# Side-chain replacements in a minibinder against a tRNA modification enzyme subdomain

The target is the tRNA uridine 5-carboxymethylaminomethyl modification enzyme C-terminal subdomain domain-containing protein from Candidatus Acetothermia bacterium.

Target sequence: MRSEAEIEAKYAGYLAQQERAIKRLRRLEELAIPKDIDYTMFSSLSVEGRELLSRVRPRSFGQATRIPGVSQADLSMFAIYLRR

Starting binder sequence: MSEEDKEEAEILKEVVEYFIEESRKKGDYESAKKEYENFKKKREEFKNEPFIKISFDEAVEAYEILIKEAERREQ

Folding the sequences together gives this model.
Amino acid sequence: MRSEAEIEAKYAGYLAQQERAIKRLRRLEELAIPKDIDYTMFSSLSVEGRELLSRVRPRSFGQATRIPGVSQADLSMFAIYLRR
Amino acid sequence: MSEEDKEEAEILKEVVEYFIEESRKKGDYESAKKEYENFKKKREEFKNEPFIKISFDEAVEAYEILIKEAERREQ
Repeated sequence: MRSEAEIEAKYAGYLAQQERAIKRLRRLEELAIPKDIDYTMFSSLSVEGRELLSRVRPRSFGQATRIPGVSQADLSMFAIYLRR
Repeated sequence: MSEEDKEEAEILKEVVEYFIEESRKKGDYESAKKEYENFKKKREEFKNEPFIKISFDEAVEAYEILIKEAERREQ
């Protein structure tokens, strides 16, 4: 029979894993986008992605993810740049 | 693989995991199918950069798994 301590340790490990995932998601959403960023320089983004980002000028990555029409593939490349 | 390549691969993996989890939370699998095609296009764009291509191969696989999960639940 499993001890209560073993059950509690497994549950605590699960909760810690969830907390790390939540913090990671918040850090991504809160990545700041420079106010004066020049989107025309990002050849790794599609033309459509650069145009939409330039027009909306989101201030955070989370805001950028909510722009209709900006693909997640483009946003993934953009995040690499922002995480410098 | 350089340290810079490793860091970029981890960032890409984190961002893809973020998008996958958002799709699961919202149950919006039609958008996920569209994004799957977008990731395949981006992978082709980088086919001559083997490190980046491998990272996109992993992203494409993650979307395939998500879509298969969704199709099984729609039965």

Every structure and outcome described here is a computed prediction, not a laboratory measurement.

## Ile11 to Met, Val15 to Leu, Phe19 to Gln

The model says these binder replacements weaken the interface relative to the starting design, our first baseline. Met11 adds a contact with target Leu28, but Leu15 only grazes its neighbors. Gln19 hydrogen-bonds to target Gln72 while giving up the ring's contacts with target Thr65 and Leu75. The lost packing may outweigh this bond and new salt bridges elsewhere.

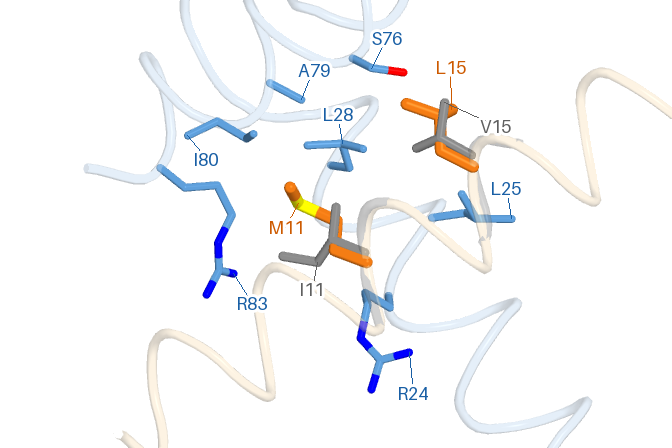
Ile11 to Met and Val15 to Leu near target Leu28, Ser76 and Ile80, with old side chains gray, new ones orange and target residues blue. Each close-up shows one of several predicted models, with close polar atoms joined by dashes; the discussion ignores those that don't recur across predictions.

## Val15 to Ile, Phe19 to Leu, Phe56 to Asn

This variant's predicted engagement with the target fades sharply, and it has no reliable pose. In the baseline, binder Phe19 lies against target Thr65, Gln72 and Leu75, and binder Phe56 against target Met77. Removing both rings may strip away too much nonpolar surface.

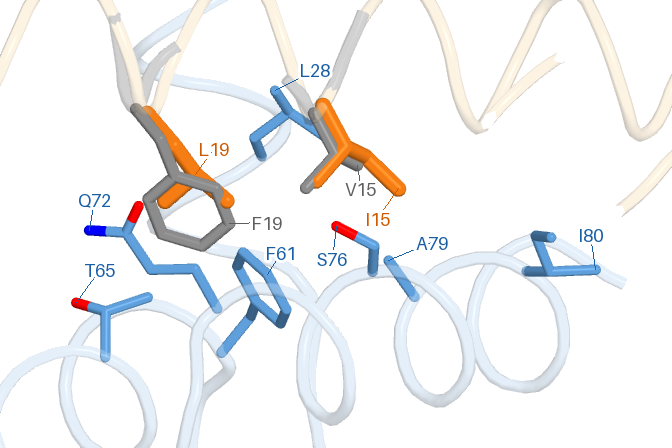
Phe19 to Leu and Val15 to Ile, overlaid on the baseline pose near target Thr65, Gln72 and Ser76.

## Val16 to Ile, Glu35 to Tyr, Phe39 to Trp

Against the target, this form is predicted to perform far worse than the baseline. Binder Glu35 and Phe39 originally cover target Ser71, Gln72, Ala73 and Ser76, while binder Val16 hardly participates. Bulkier side chains may crowd this patch, though the model cannot place the variant confidently.

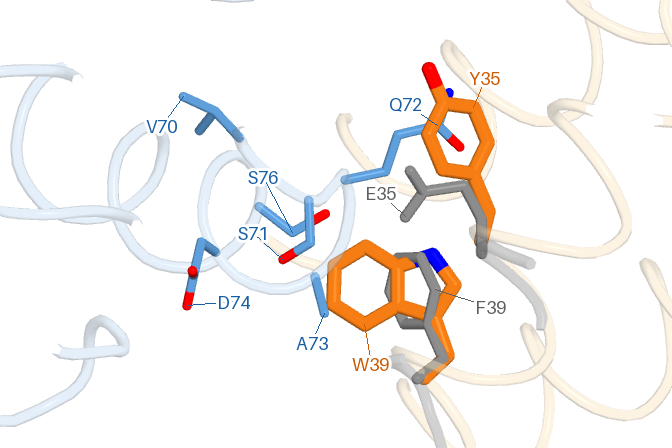
Phe39 to Trp and Glu35 to Tyr, overlaid on the baseline pose near target Ser71, Gln72 and Ala73.

## Ile11 to Phe, Glu22 to Lys, Ser23 to Asn

Incorporating these replacements is expected to boost affinity. On the binder's first helix, Phe11 keeps the contacts with target Ala79, Ile80 and Arg83 and also reaches target Leu28, a suitable nonpolar partner for a ring. Binder positions 22 and 23 previously lack steady contacts; now Asn23 hydrogen-bonds to target Gln72 and Lys22 brushes target Thr65. Any of the three may contribute, and all enter the new baseline.

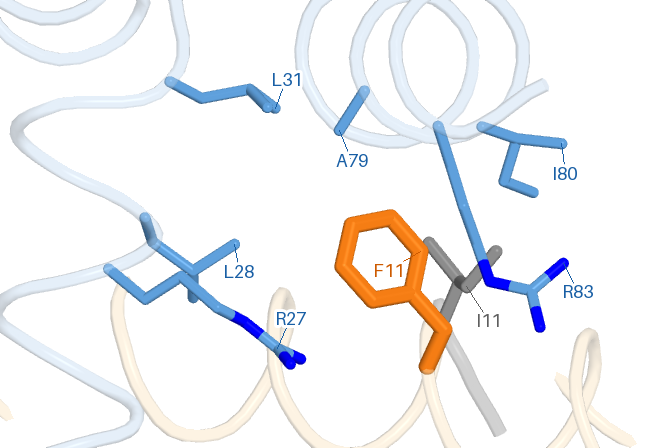
Ile11 to Phe among target Leu28, Ala79, Ile80 and Arg83.

## Lys22 to Ile, Glu35 to Asn, Phe39 to Met

These replacements reduce predicted affinity for the target. Binder Asn35 preserves the hydrogen bond to the backbone of target Gln72 but leaves target Ser71. Met39 loses target Ser76, and Ile22 has no lasting partner. Thinner packing along the binder's second helix is a plausible cause.

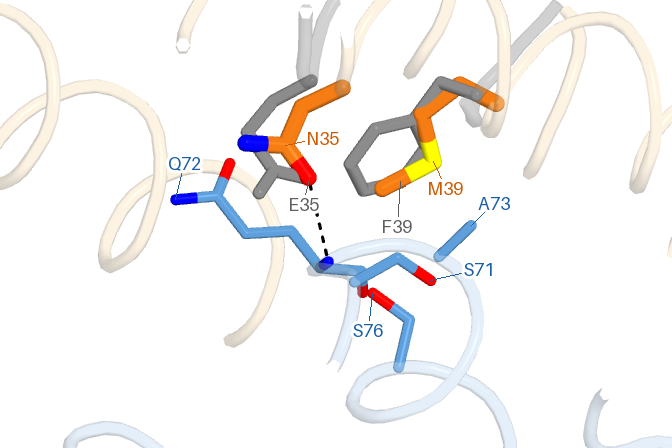
Phe39 to Met and Glu35 to Asn beside target Ser71, Gln72, Ala73 and Ser76.

## Phe11 to Gln, Glu35 to Met, Phe46 to Tyr

Relative to the baseline, this combination seems to strongly disfavor complex formation, and no dependable pose emerges. Polar Gln11 probably substitutes poorly for a ring between target Leu28 and Ile80. The other replacements could also disturb contacts with target Gln72 and Met77.

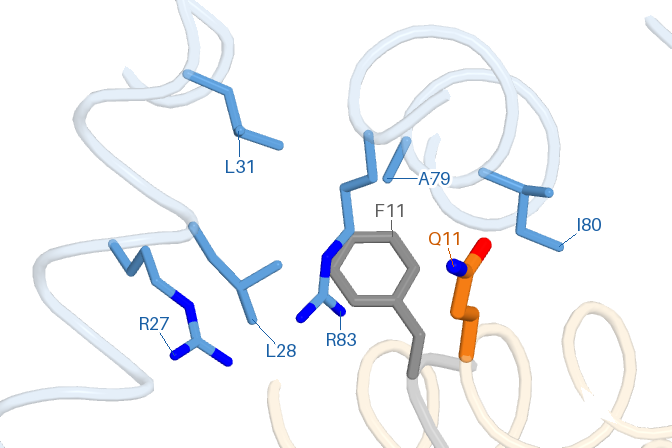
Phe11 to Gln near target Leu28, Ala79 and Ile80.

## Glu7 to Arg, Val15 to Thr, Phe19 to Asp

The model says this set greatly weakens the interface, leaving the binder's placement uncertain. Asp19 would put a charge where a ring meets target Phe61 and Leu75, and burying charge is usually costly. Arg7 would turn a salt bridge with target Arg83 into repulsion, while Thr15 adds polarity beside target Leu28.

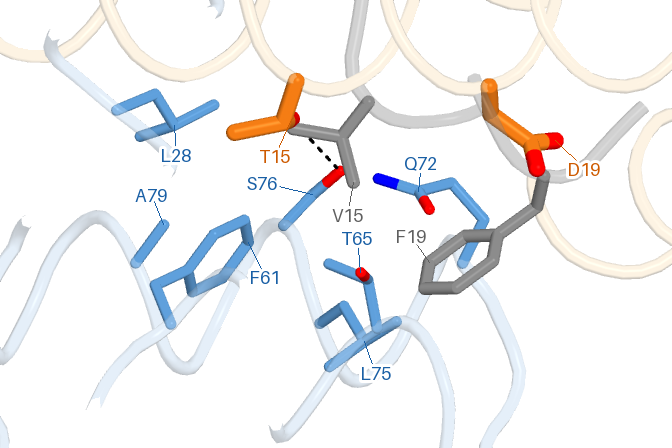
Val15 to Thr and Phe19 to Asp near target Leu28, Phe61 and Leu75.

## Glu17 to Thr, Tyr18 to Phe, Phe56 to Leu

This variant's modelled engagement remains about steady, and the baseline is kept. Binder Phe18 retains tyrosine's contacts with target Leu25, Leu28, Glu29 and Phe61, minus the hydrogen bond to target Glu29. Thr17 drops the salt bridge to target Arg24, and Leu56 loses target Met77. These lost interactions appear dispensable here.

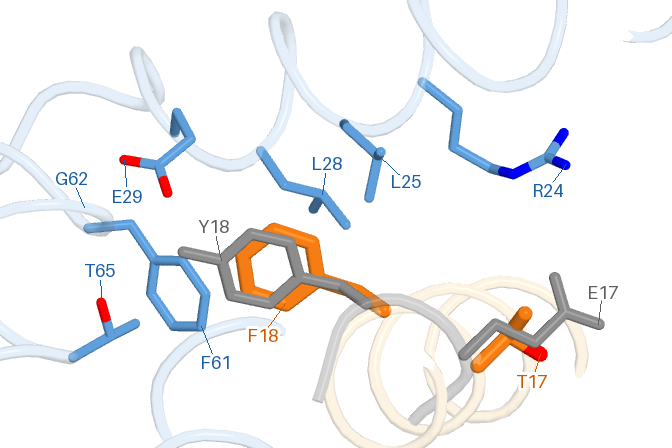
Tyr18 to Phe and Glu17 to Thr beside target Arg24, Leu25 and Glu29.

## Glu8 to Asp, Glu14 to Arg, Tyr63 to Asp

In the predictions, this form performs far worse than the baseline and finds no convincing pose. Binder Glu14 sits by target Arg24 and pairs with target Arg27, so arginine there may be repelled. Asp63 also replaces a hydrogen-bond partner of target Gln72, whereas binder Glu8 has little contact to lose.

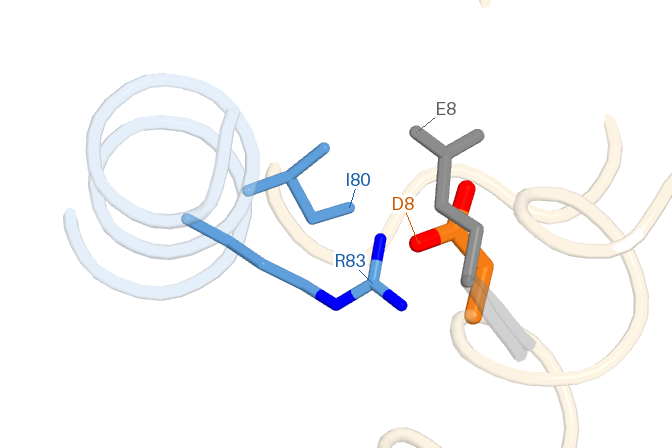
Glu8 to Asp, overlaid on the baseline pose near target Ile80 and Arg83.

## Val15 to Ile, Phe19 to Leu, Phe56 to Trp

Incorporating this trio is expected to reduce affinity. Binder Leu19 gains a backbone hydrogen bond with target Gln72 but no longer reaches target Phe61 or Thr65. Ile15 loses target Leu28, while Trp56 stays on target Met77. A poorer fit along the binder's first helix may explain the decline.

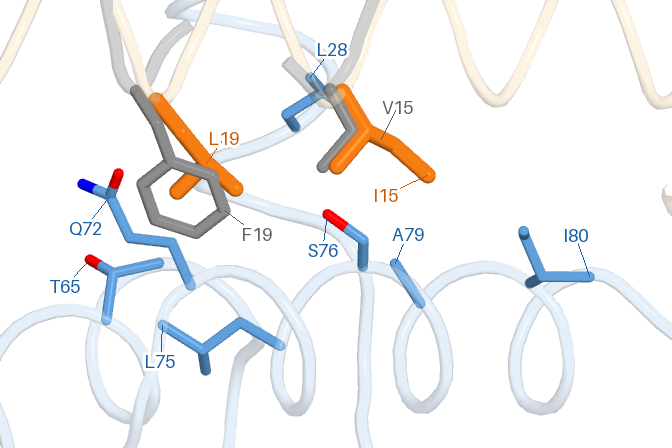
Phe19 to Leu and Val15 to Ile near target Leu28, Thr65 and Leu75.

## Glu8 to Pro, Lys22 to Glu, Phe46 to Tyr

These replacements are roughly neutral for predicted affinity and are not carried forward. Binder Tyr46 keeps a ring against target Met77, though it loses target Ser44. Binder positions 8 and 22 only skim the target in this baseline, which may explain the tolerance, even with Glu22 near the like charge of target Glu29.

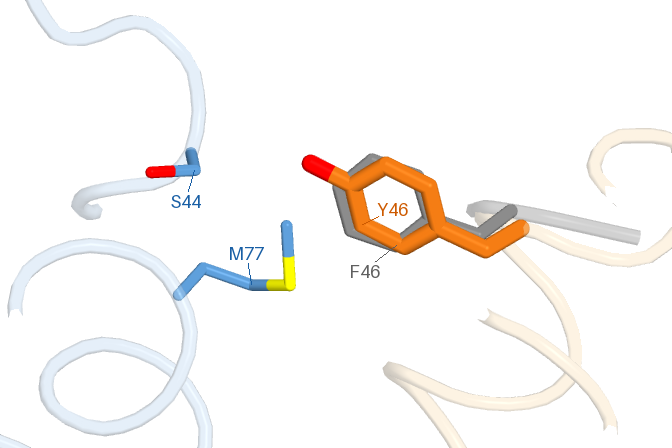
Phe46 to Tyr beside target Ser44 and Met77.

## Ala32 to Ile, Ala59 to Gly, Tyr63 to Leu

Relative to the baseline, this combination seems to favor complex formation in the model, and it becomes the new baseline. None of the new residues steadily touches the target, and Leu63 gives up tyrosine's hydrogen bond to target Gln72, so their contacts do not explain the gain. The binder's helices may settle differently: its Leu12, Lys42 and Phe56 gain packing against target Met77, Asp74 and Ala73, respectively, although other contacts lapse.

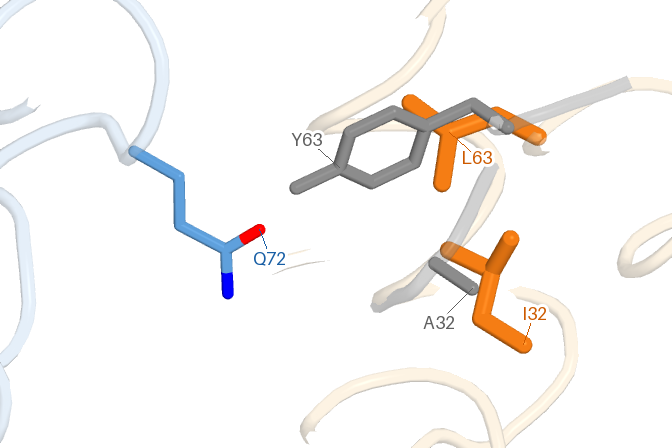
Tyr63 to Leu and Ala32 to Ile, with target Gln72.

## Glu8 to Asp, Leu12 to Pro, Tyr18 to Trp

The model says these replacements severely weaken the interface. Binder Glu8 now touches target Ile80 and pairs with target Arg84, and the shorter Asp8 does neither. Pro12 loses target Ser76 and Met77 and may distort its helix. Trp18 picks up target Thr65 but abandons target Leu28 and Glu29.

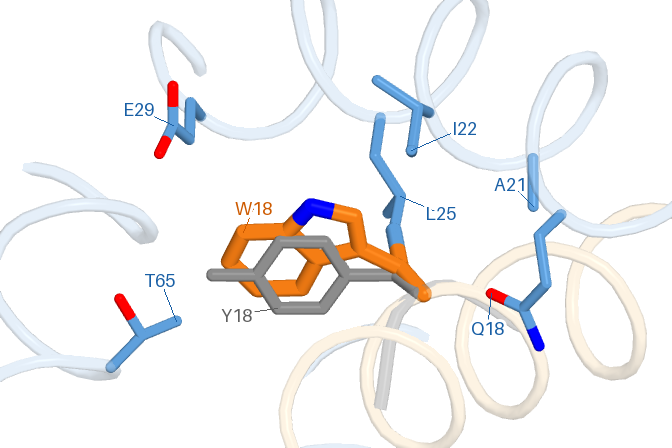
Tyr18 to Trp near target Leu25, Glu29 and Thr65, with the old binder overlaid on the new pose.

## Phe11 to Tyr, Val15 to Arg, Glu35 to Asp

This variant's predicted engagement fades drastically, with no trustworthy pose. Binder Val15 fits among target Leu28, Ser76 and Ala79, probably too tight a space for a long, charged arginine. Tyr11 adds a hydroxyl to a largely nonpolar patch, and Asp35 may fall short of the backbone of target Gln72.

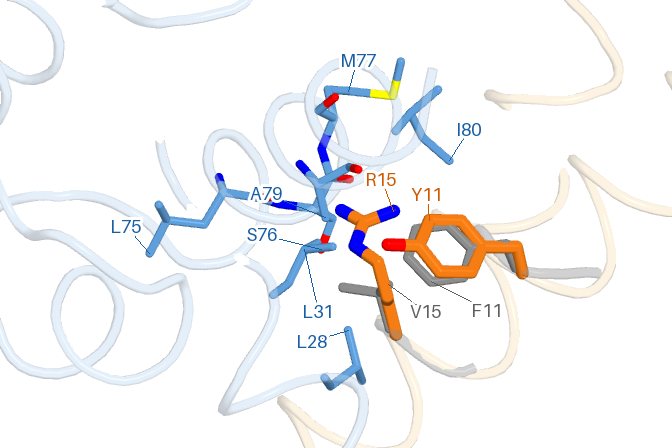
Val15 to Arg and Phe11 to Tyr, overlaid on the baseline pose near target Leu28, Ser76 and Ala79.

## Val15 to Thr, Glu35 to Gln, Lys42 to Tyr

Against the target, this form is computed to perform far worse than the baseline. Binder Gln35 preserves glutamate's contacts, but Tyr42 trades the salt bridge to target Asp74 for a hydrogen bond, and Thr15 loses target Ala79. The missing charge pair and added polarity at binder position 15 may both matter, although most contacts survive.

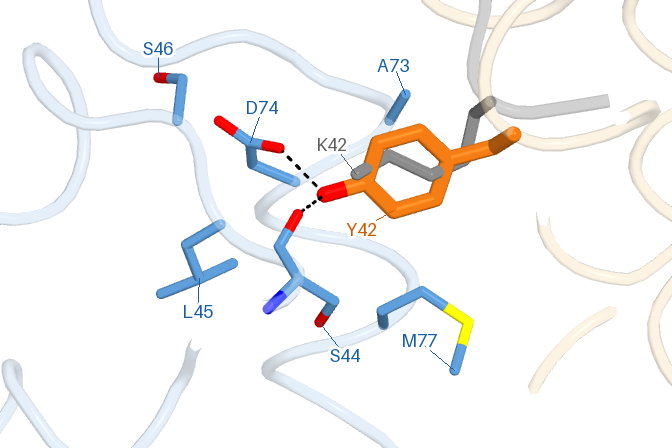
Lys42 to Tyr beside target Ser44, Asp74 and Met77.

## Phe11 to Tyr, Leu12 to Arg, Phe19 to Leu

Incorporating this set is predicted to reduce affinity greatly, and the pose becomes unreliable. Binder Arg12 would bring charge to leucine's place against target Met77 and Ile80. Tyr11 and Leu19 each recur from earlier unfavorable variants, but neither is tested alone.

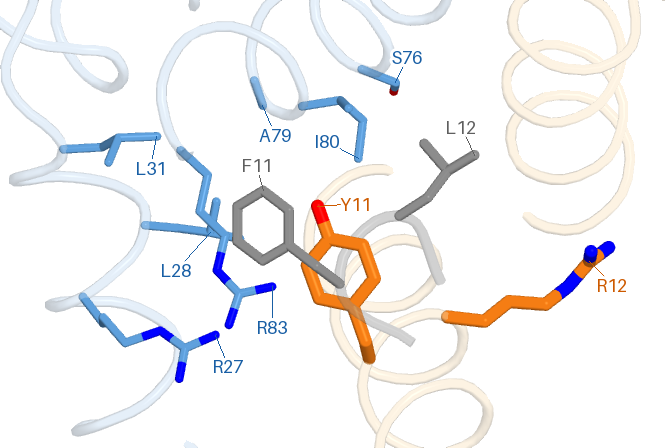
Phe11 to Tyr and Leu12 to Arg, overlaid on the baseline pose near target Leu28, Ser76 and Ile80.

## Glu8 to Ser, Glu14 to Asp, Lys42 to Arg

These replacements lower computed affinity for the target. Binder Ser8 loses the salt bridge to target Arg84, while Asp14 still touches target Arg24. Arg42 keeps the salt bridge to target Asp74 but no longer rests against target Met77, so lost packing and the lost charge pair at binder position 8 could each contribute.

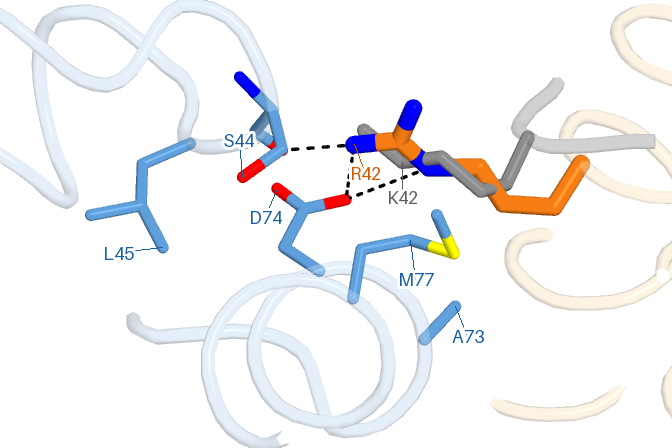
Lys42 to Arg beside target Ser44, Asp74 and Met77.

## The resulting design and what the predictions favor

The best design, predicted to be far better than the start, carries Ile11 to Phe, Glu22 to Lys, Ser23 to Asn, Ala32 to Ile, Ala59 to Gly and Tyr63 to Leu.

Final binder sequence: MSEEDKEEAEFLKEVVEYFIEKNRKKGDYESIKKEYENFKKKREEFKNEPFIKISFDEGVEALEILIKEAERREQ

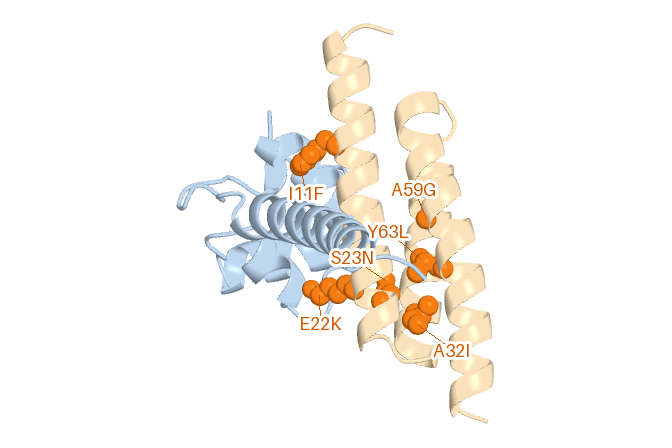
The final complex, with the target pale blue, the binder pale orange and side chains that differ from the start as orange spheres.

Because replacements come in groups, preferences at single positions are inferences. The predictions favor a nonpolar face on the binder's first helix: Phe11 spanning target Leu28 and Ile80, Leu12 against target Met77, compact Val15 beside target Ala79, and Phe19 reaching target Phe61 and Leu75. Binder position 18 appears to accept tyrosine or phenylalanine, as does position 46 on the second helix.

Around that face, the favored design pairs binder Lys42 with target Asp74 and binder Glu8 with target Arg84, while binder Asn23 and Glu35 hydrogen-bond to target Gln72. The predictions argue against polar or charged residues at binder positions 11, 12, 15 and 19, proline at 12, extra bulk at 35 and 39, and positive charge facing the target's arginines.